# Fitting a minibinder to a TrmB family regulator

How does a small protein cover a surface where greasy side chains lie right beside charged ones? The site on this TrmB family transcriptional regulator from Halobacteria is largely helical, and it mixes leucines, tyrosines and a proline with lysine, arginine and exposed backbone. Burying hydrocarbon is generally favorable, whereas taking water away from a polar group has a cost.

The target sequence is: MTELPADLSSPRGKLVYLYLATHGAVEEDDLCEGLGMKRISLYSILQTLREAGHVERVESRYALA

The 86-residue starting binder is: MSKAELARERRDVEFMKRVLADFLKHLSPSVDISGVPSMSIKEAVAYLQSQLRKLLAEDPAKYRSMFNMMMNVLNDAGAIDEALNQ

Modelled complex:
């Protein structure tokens, strides 16, 4: 069972993580639409999650690492 | 924080409310979330937390992990809402 990584401090980061945990690998456009976030904001969150090792990008899709 | 930034933060918390309700419905299709869109953030957080506690009590092994994650984010949504209303 998946738990929120302890180093996630941002509510939006937690929400992005939860979305990926339930929807699997998704395109950036689908993630923006599903979460209702601006692309710039989402990209910043995704970069943070990738740098922390929680998210990976394969081609155009993001998923939990 | 500017008025535009406040409006964005309020919209973000409202979206958190919707996403968390959808999550709960995904976990238990029989849960009634039809009233959540009309609830305040405070009301919705309390309602969704109450529903999560019922699911956990019904089957702790099935729901424990998702309960912990969703409670964490629901608590965040509540705290953000309180801060925005000061």
């Amino acid at each position: 069972m998946t738990e929120l990584p302890a180093d996630l401090s941002s509510p939006r980061g937690k929400l992005v993580y939860l979305y990926l945990a339930t929807h699997g690998a998704v395109e950036e456009d689908d993630l923006c639409e599903g979460l209702g976030m601006k692309r710039i904001s989402l990209y910043s969150i995704l970069q943070t999650l990738r740098e922390a090792g929680h998210v990976e990008r394969v081609e155009s899709r993001y998923a939990l690492a | 924080m500017s008025k535009a930034e406040l409006a964005r933060e309020r919209r973000d918390v409202e979206f958190m409310k919707r996403v968390l309700a959808d999550f709960l419905k995904h976990l238990s299709p029989s849960v009634d979330i039809s009233g959540v869109p009309s609830m305040s953030i405070k009301e919705a957080v309390a309602y969704l937390q109450s529903q999560l506690r019922k699911l956990l009590a019904e089957d702790p092994a099935k729901y424990r992990s998702m309960f912990n994650m969703m409670m964490n984010v629901l608590n965040d949504a509540g705290a953000i809402d309180e801060a925005l209303n000061q």

All structures and effects on binding described here are computed, with none measured in an experiment. The binder meets the target through its helices 1 and 3. Each mutant is compared with the parent sequence, meaning the best design up to that point.

## Helix 3 and the target's N-terminal region

What happens when D76I puts a branched hydrocarbon in place of an acid on helix 3? The mutant scores far below the parent sequence. Binder D76 rests against target P11 and forms a salt bridge with target K14, but with isoleucine the binder cannot be placed reliably. Losing the lysine's charge partner is a likely cause, and D76 stays.

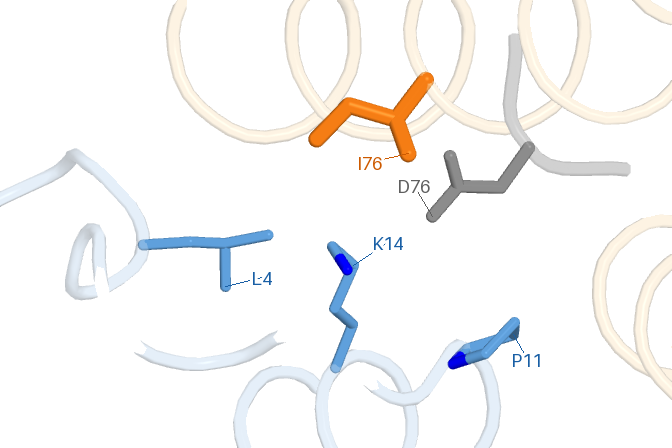
D76I is shown with the old side chain in gray, the new one in orange, and target L4, P11 and K14 in blue. In every panel, a dashed line is a polar contact in that particular model; some don't hold up in repeat predictions, and the text doesn't count them.

How does M69W, on the same helix, fare? It underperforms badly in silico. Binder M69 lies across target T2, E3, L4 and L18, whereas the tryptophan mutant yields no dependable binding arrangement. A flexible methionine can presumably follow the contour between the target's loop and helix in a way that a rigid double ring cannot.

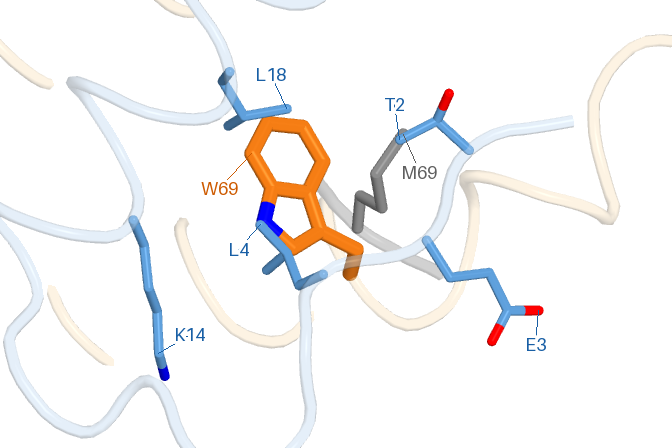
The M69W mutant is laid onto the parent sequence's pose, beside target T2, E3, L4, K14 and L18.

## Helix 1 and the surface around target L15 and L35

What does F15N do by trading an aromatic ring on helix 1 for a small amide? The result is far superior by the score, and it becomes the parent sequence. Binder F15 presses against target G34 and L35, while asparagine only grazes target L35 and G36.

Its neighbors gain contacts, however. Binder R18 hydrogen-bonds to the backbone of target G34, binder V19 reaches target L35, and binder F23 reaches target L15, although the salt bridge from binder D12 to target R12 is lost. Removing the ring may let the rest of the helix settle more comfortably.

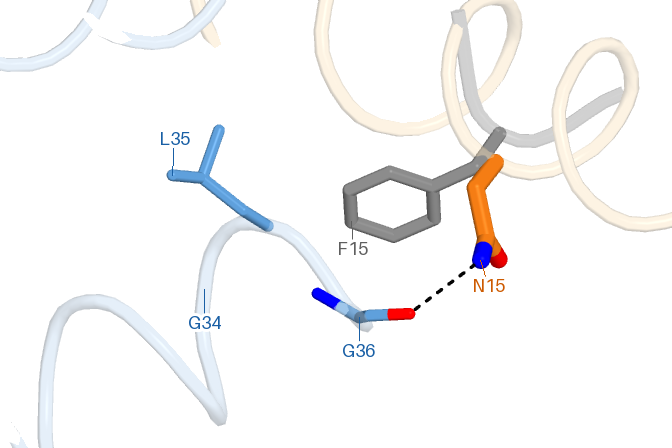
F15N appears next to target G34, L35 and G36.

Do two conservative replacements on helix 1, R18K+L20I, matter? They do, leaving the mutant far below the parent sequence in score. Lysine fails to keep the arginine's hydrogen bond to target G34, and where leucine leans on target L15, isoleucine merely brushes target L18. Binder F23 and H26 also lose contacts, though binder M16 gains some. Shorter reach at 18 or altered branching at 20 could be responsible, but the pair does not separate them.

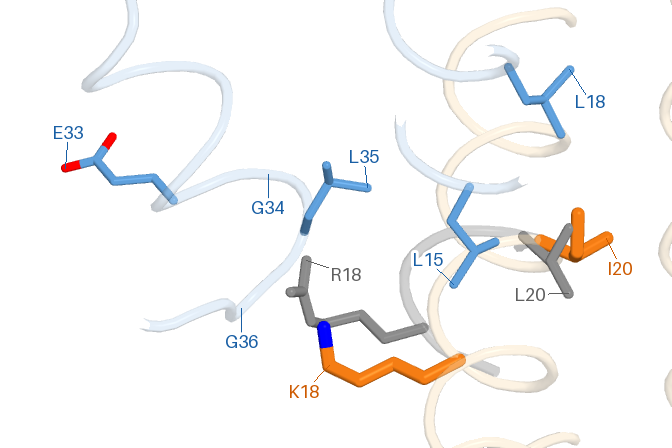
R18K+L20I is drawn with target L15, L18 and the stretch from E33 to G36.

What comes of placing a phenol ring on helix 1 with M16Y? This mutant is far inferior by the score. Binder M16 skims target P11 and L15, while tyrosine packs against both and hydrogen-bonds to the backbone of target P11 and R12. These contacts do not explain the drop, and they show that a busier interface need not score higher.

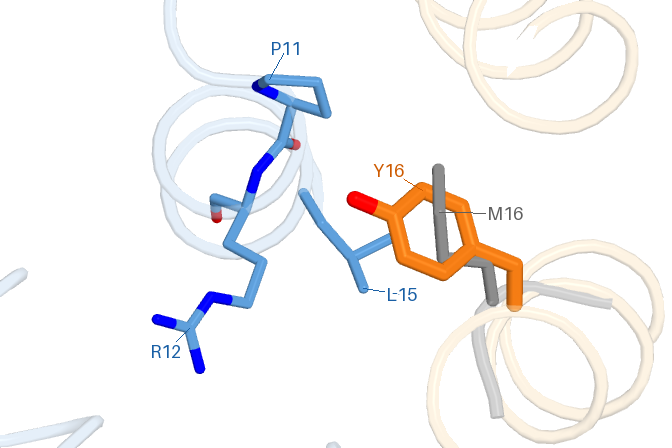
M16Y is seen alongside target P11, R12 and L15.

## Along the target helix from P11 to H23

How is a positive charge on helix 3, introduced by M70R, received? It underperforms by a wide margin in silico. Both side chains lie against target L18, so the trouble may be the cost of bringing a charge near that leucine. Helix 1 contacts also rearrange: binder D12 regains its salt bridge, for example, but binder L20 leaves target L15 and binder H26 loses its hydrogen bond to target T22.

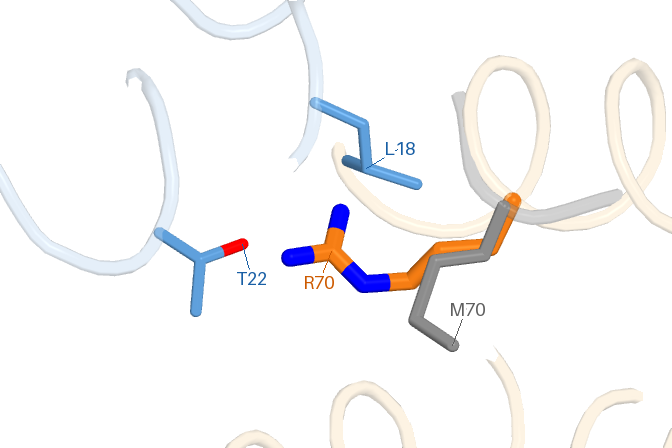
M70R is shown near target L18 and T22.

What if D12Q+M69R removes an acid from helix 1 and adds a base to helix 3? The mutant scores far below the parent sequence. Binder M69 spans target E3, L4, Y17 and L18, of which arginine keeps only L4. The glutamine makes glancing contacts around target R12 and L35. The whole binder shifts, its F23 loses packing, and its R8 approaches the like-charged target K38. Loss of the methionine is a plausible cause, given M69W, though it is not isolated here.

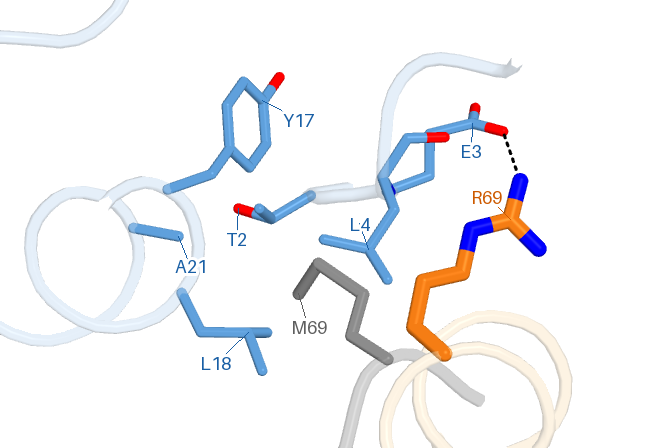
The M69R replacement is pictured with target T2, E3, L4, Y17, L18 and A21.

Where does M16W, with the largest aromatic side chain, place the binder? It is inferior by the score, though less severely than the tyrosine mutant. Tryptophan turns the methionine's light touch into packing against target P11, R12 and L15, but binder R18 loses its hydrogen bond to target G34 and binder L20 loses target L15. Neither ring seems to suit this position, and size alone cannot explain why the larger does less harm.

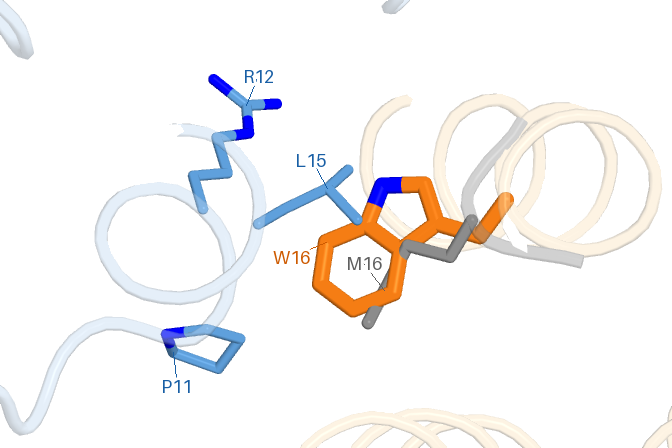
M16W is displayed with target P11, R12 and L15.

What is the effect of F23I+N72Y, which takes a ring from helix 1 and adds one to helix 3? The pair outperforms the parent sequence in silico, and both replacements are carried forward. At binder position 23, isoleucine keeps target L18 and Y19 and exchanges target L15 and H23 for T22. At binder position 72, tyrosine keeps target L4 and lies against target K14, to which the asparagine makes a hydrogen bond. Binder V73 also gains target L18. This mutant alone cannot divide the credit.

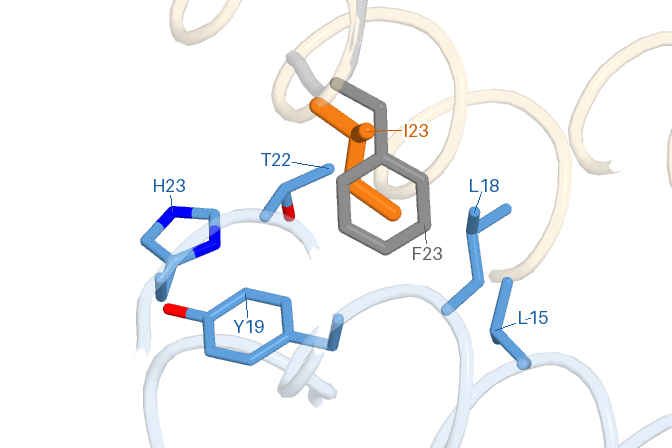
The F23I replacement is shown among target L15, L18, Y19, T22 and H23.

Does shortening a helix 3 side chain through M66V change anything? Yes, the mutant scores above the parent sequence and takes its place. Binder M66 sits against target L18 and T22, which valine hardly reaches. Meanwhile, binder L27 gains target T22 and binder M69 gains target A21, suggesting that the smaller residue makes room for its neighbors.

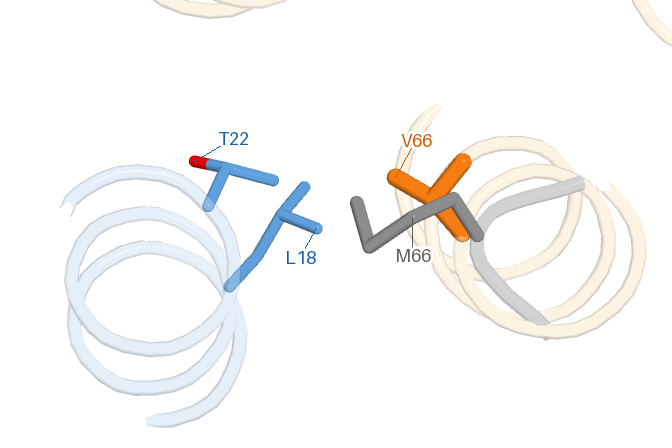
M66V appears with target L18 and T22.

## The start of helix 1 and the target's basic residues

What do two added acids, A4E+R8E, contribute early in helix 1? The score is essentially unchanged, and neither is kept. Binder A4 and R8 have no lasting contact with the target. After replacement, position 4 still has none and glutamate 8 only grazes target K38. Opposite charges this loosely associated probably remain surrounded by water and add little.

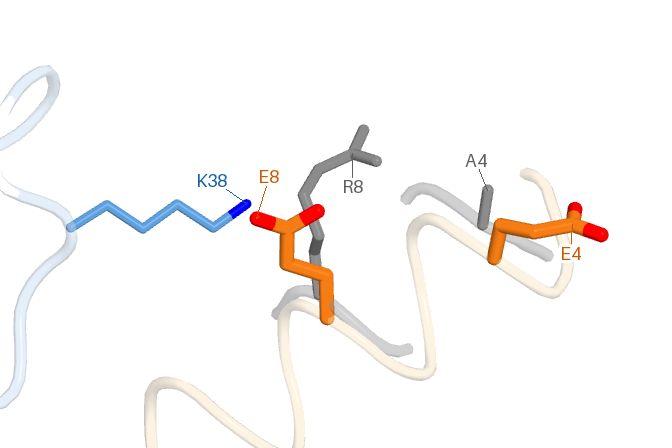
A4E+R8E is drawn together with target K38.

Does lengthening an acid with D12E make a difference? The mutant scores about level with the parent sequence, which is retained. Aspartate and glutamate both make only marginal contact with target R12, so the extra methylene brings no salt bridge.

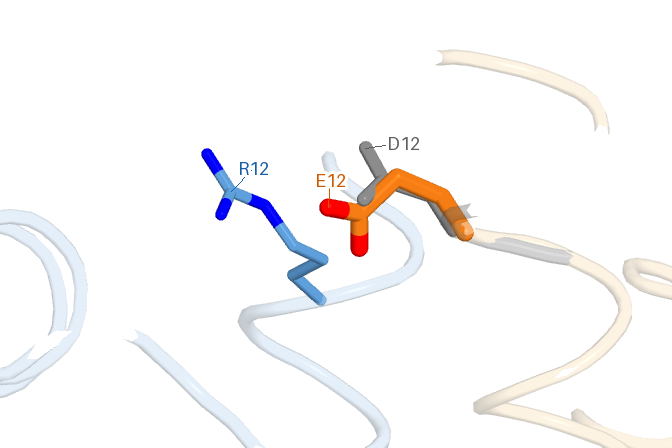
D12E is shown beside target R12.

And if D12L removes that charge altogether? Again the two designs are roughly tied in silico, and D12 stays. Leucine goes beyond the aspartate's faint contact to pack against target P11 and R12, without evident benefit. Since acid and hydrocarbon serve equally well, binder position 12 appears to be a tolerant edge of the interface.

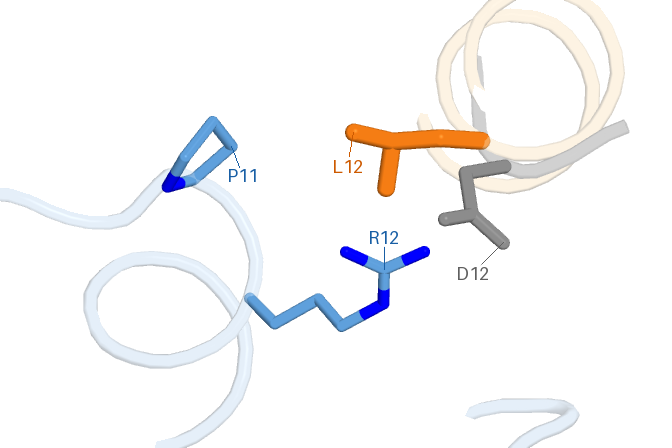
D12L is seen with target P11 and R12.

## The middle of the interface and its flanks

How does I23F fare, restoring phenylalanine now that binder Y72 and V66 are present? It is far inferior by the score. The ring keeps target L18 and Y19 but touches target H23 in place of T22. Binder L27 also loses target T22, and binder V73 loses target L18, as though the ring props the surfaces apart. This reversal isolates the value of I23 in the current parent sequence, while leaving that of Y72 unknown.

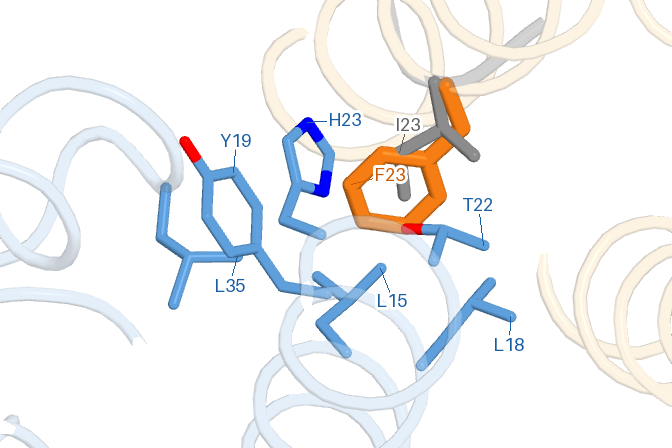
I23F is pictured with target L15, L18, Y19, T22, H23 and L35.

What follows when N15F+D76M makes a polar position on each contacting helix hydrophobic? The mutant underperforms the parent sequence in silico. Binder N15 by now hydrogen-bonds to the backbone of target L35, and phenylalanine trades that bond for packing against target R12, L15 and M37. Methionine at 76 touches target P11 and K14 but cannot form the aspartate's salt bridge. The direction agrees with the single replacements at these positions, although the loss is milder than they would suggest and cannot be assigned to either one.

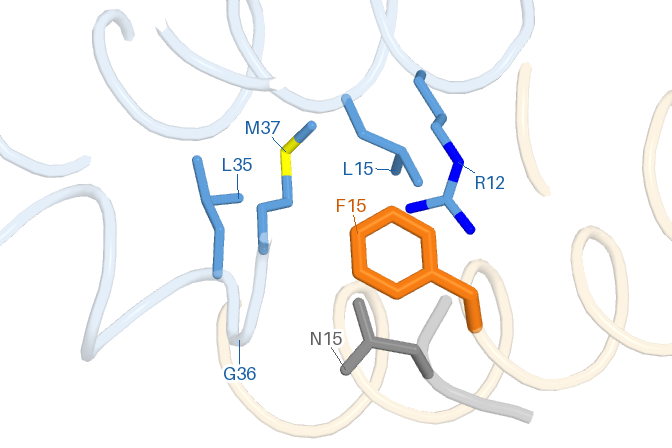
The N15F replacement is displayed with target R12, L15, L35, G36 and M37.

What does H26R do farther along helix 1? It scores on a par with the parent sequence and is not adopted. Like histidine, arginine hydrogen-bonds to the backbone of target T22 and rests against target H23. Keeping both interactions may explain the tie, with contacts elsewhere gained on binder helix 3 and lost on helix 1.

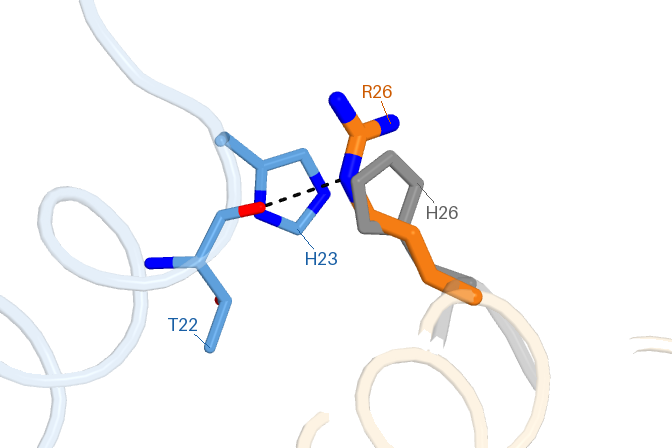
H26R appears next to target T22 and H23.

How does the smaller, more polar side chain of I23T compare? By the score there is little to choose between them, and I23 remains. Threonine keeps contact with target T22 while giving up target L18 and Y19. Both residues branch at the beta carbon, so a compact shape may matter more here than extensive hydrophobic contact, which would also fit the result for phenylalanine.

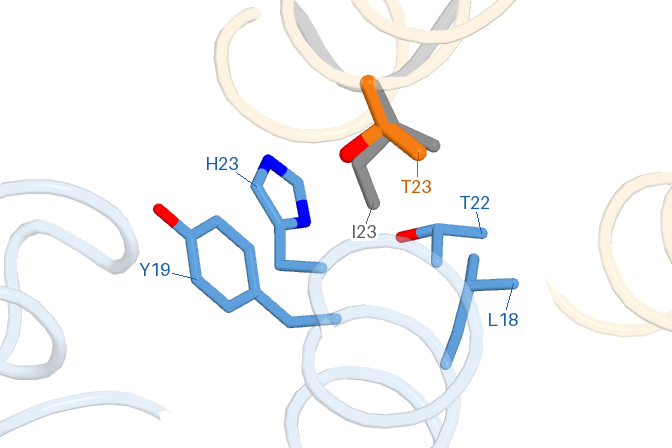
I23T is shown with target L18, Y19, T22 and H23.

## The interface as a whole

The best design of the series carries F15N+F23I+M66V+N72Y. It scores far above the starting binder, and its interface is predicted with confidence.

Its sequence is: MSKAELARERRDVENMKRVLADILKHLSPSVDISGVPSMSIKEAVAYLQSQLRKLLAEDPAKYRSVFNMMMYVLNDAGAIDEALNQ

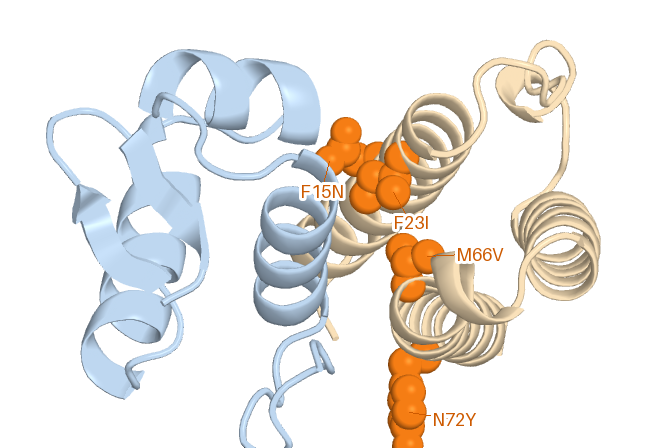
The whole final complex shows the target in pale blue and the binder in pale orange, with side chains that differ from the start as orange spheres.

What, then, does this target want from a binder? The predictions favor a hydrophobic surface of moderately sized side chains. Binder V19 and L20 cover target L15, binder I23, M70 and V73 surround target L18, and binder M16 and I80 meet target P11. A flexible methionine at binder position 69 spans the target's N-terminal loop and the adjoining helix, with binder Y72 alongside on target L4.

Around that surface, the predictions favor specific polar partners: an aspartate at binder position 76 for target K14, a small amide at 15 for the backbone of target L35, and histidine or arginine at 26 for the backbone of target T22. Compact, branched residues suit binder positions 23 and 66, while positions 4, 8 and 12 appear tolerant.

The choices to avoid are aromatic rings at binder positions 15, 16, 23 and 69, arginine at 70 and probably at 69, a hydrophobic residue at 76, and the combination R18K+L20I. Predicted binding here seems to depend less on how much one side chain touches than on how well it lets its neighbors fit.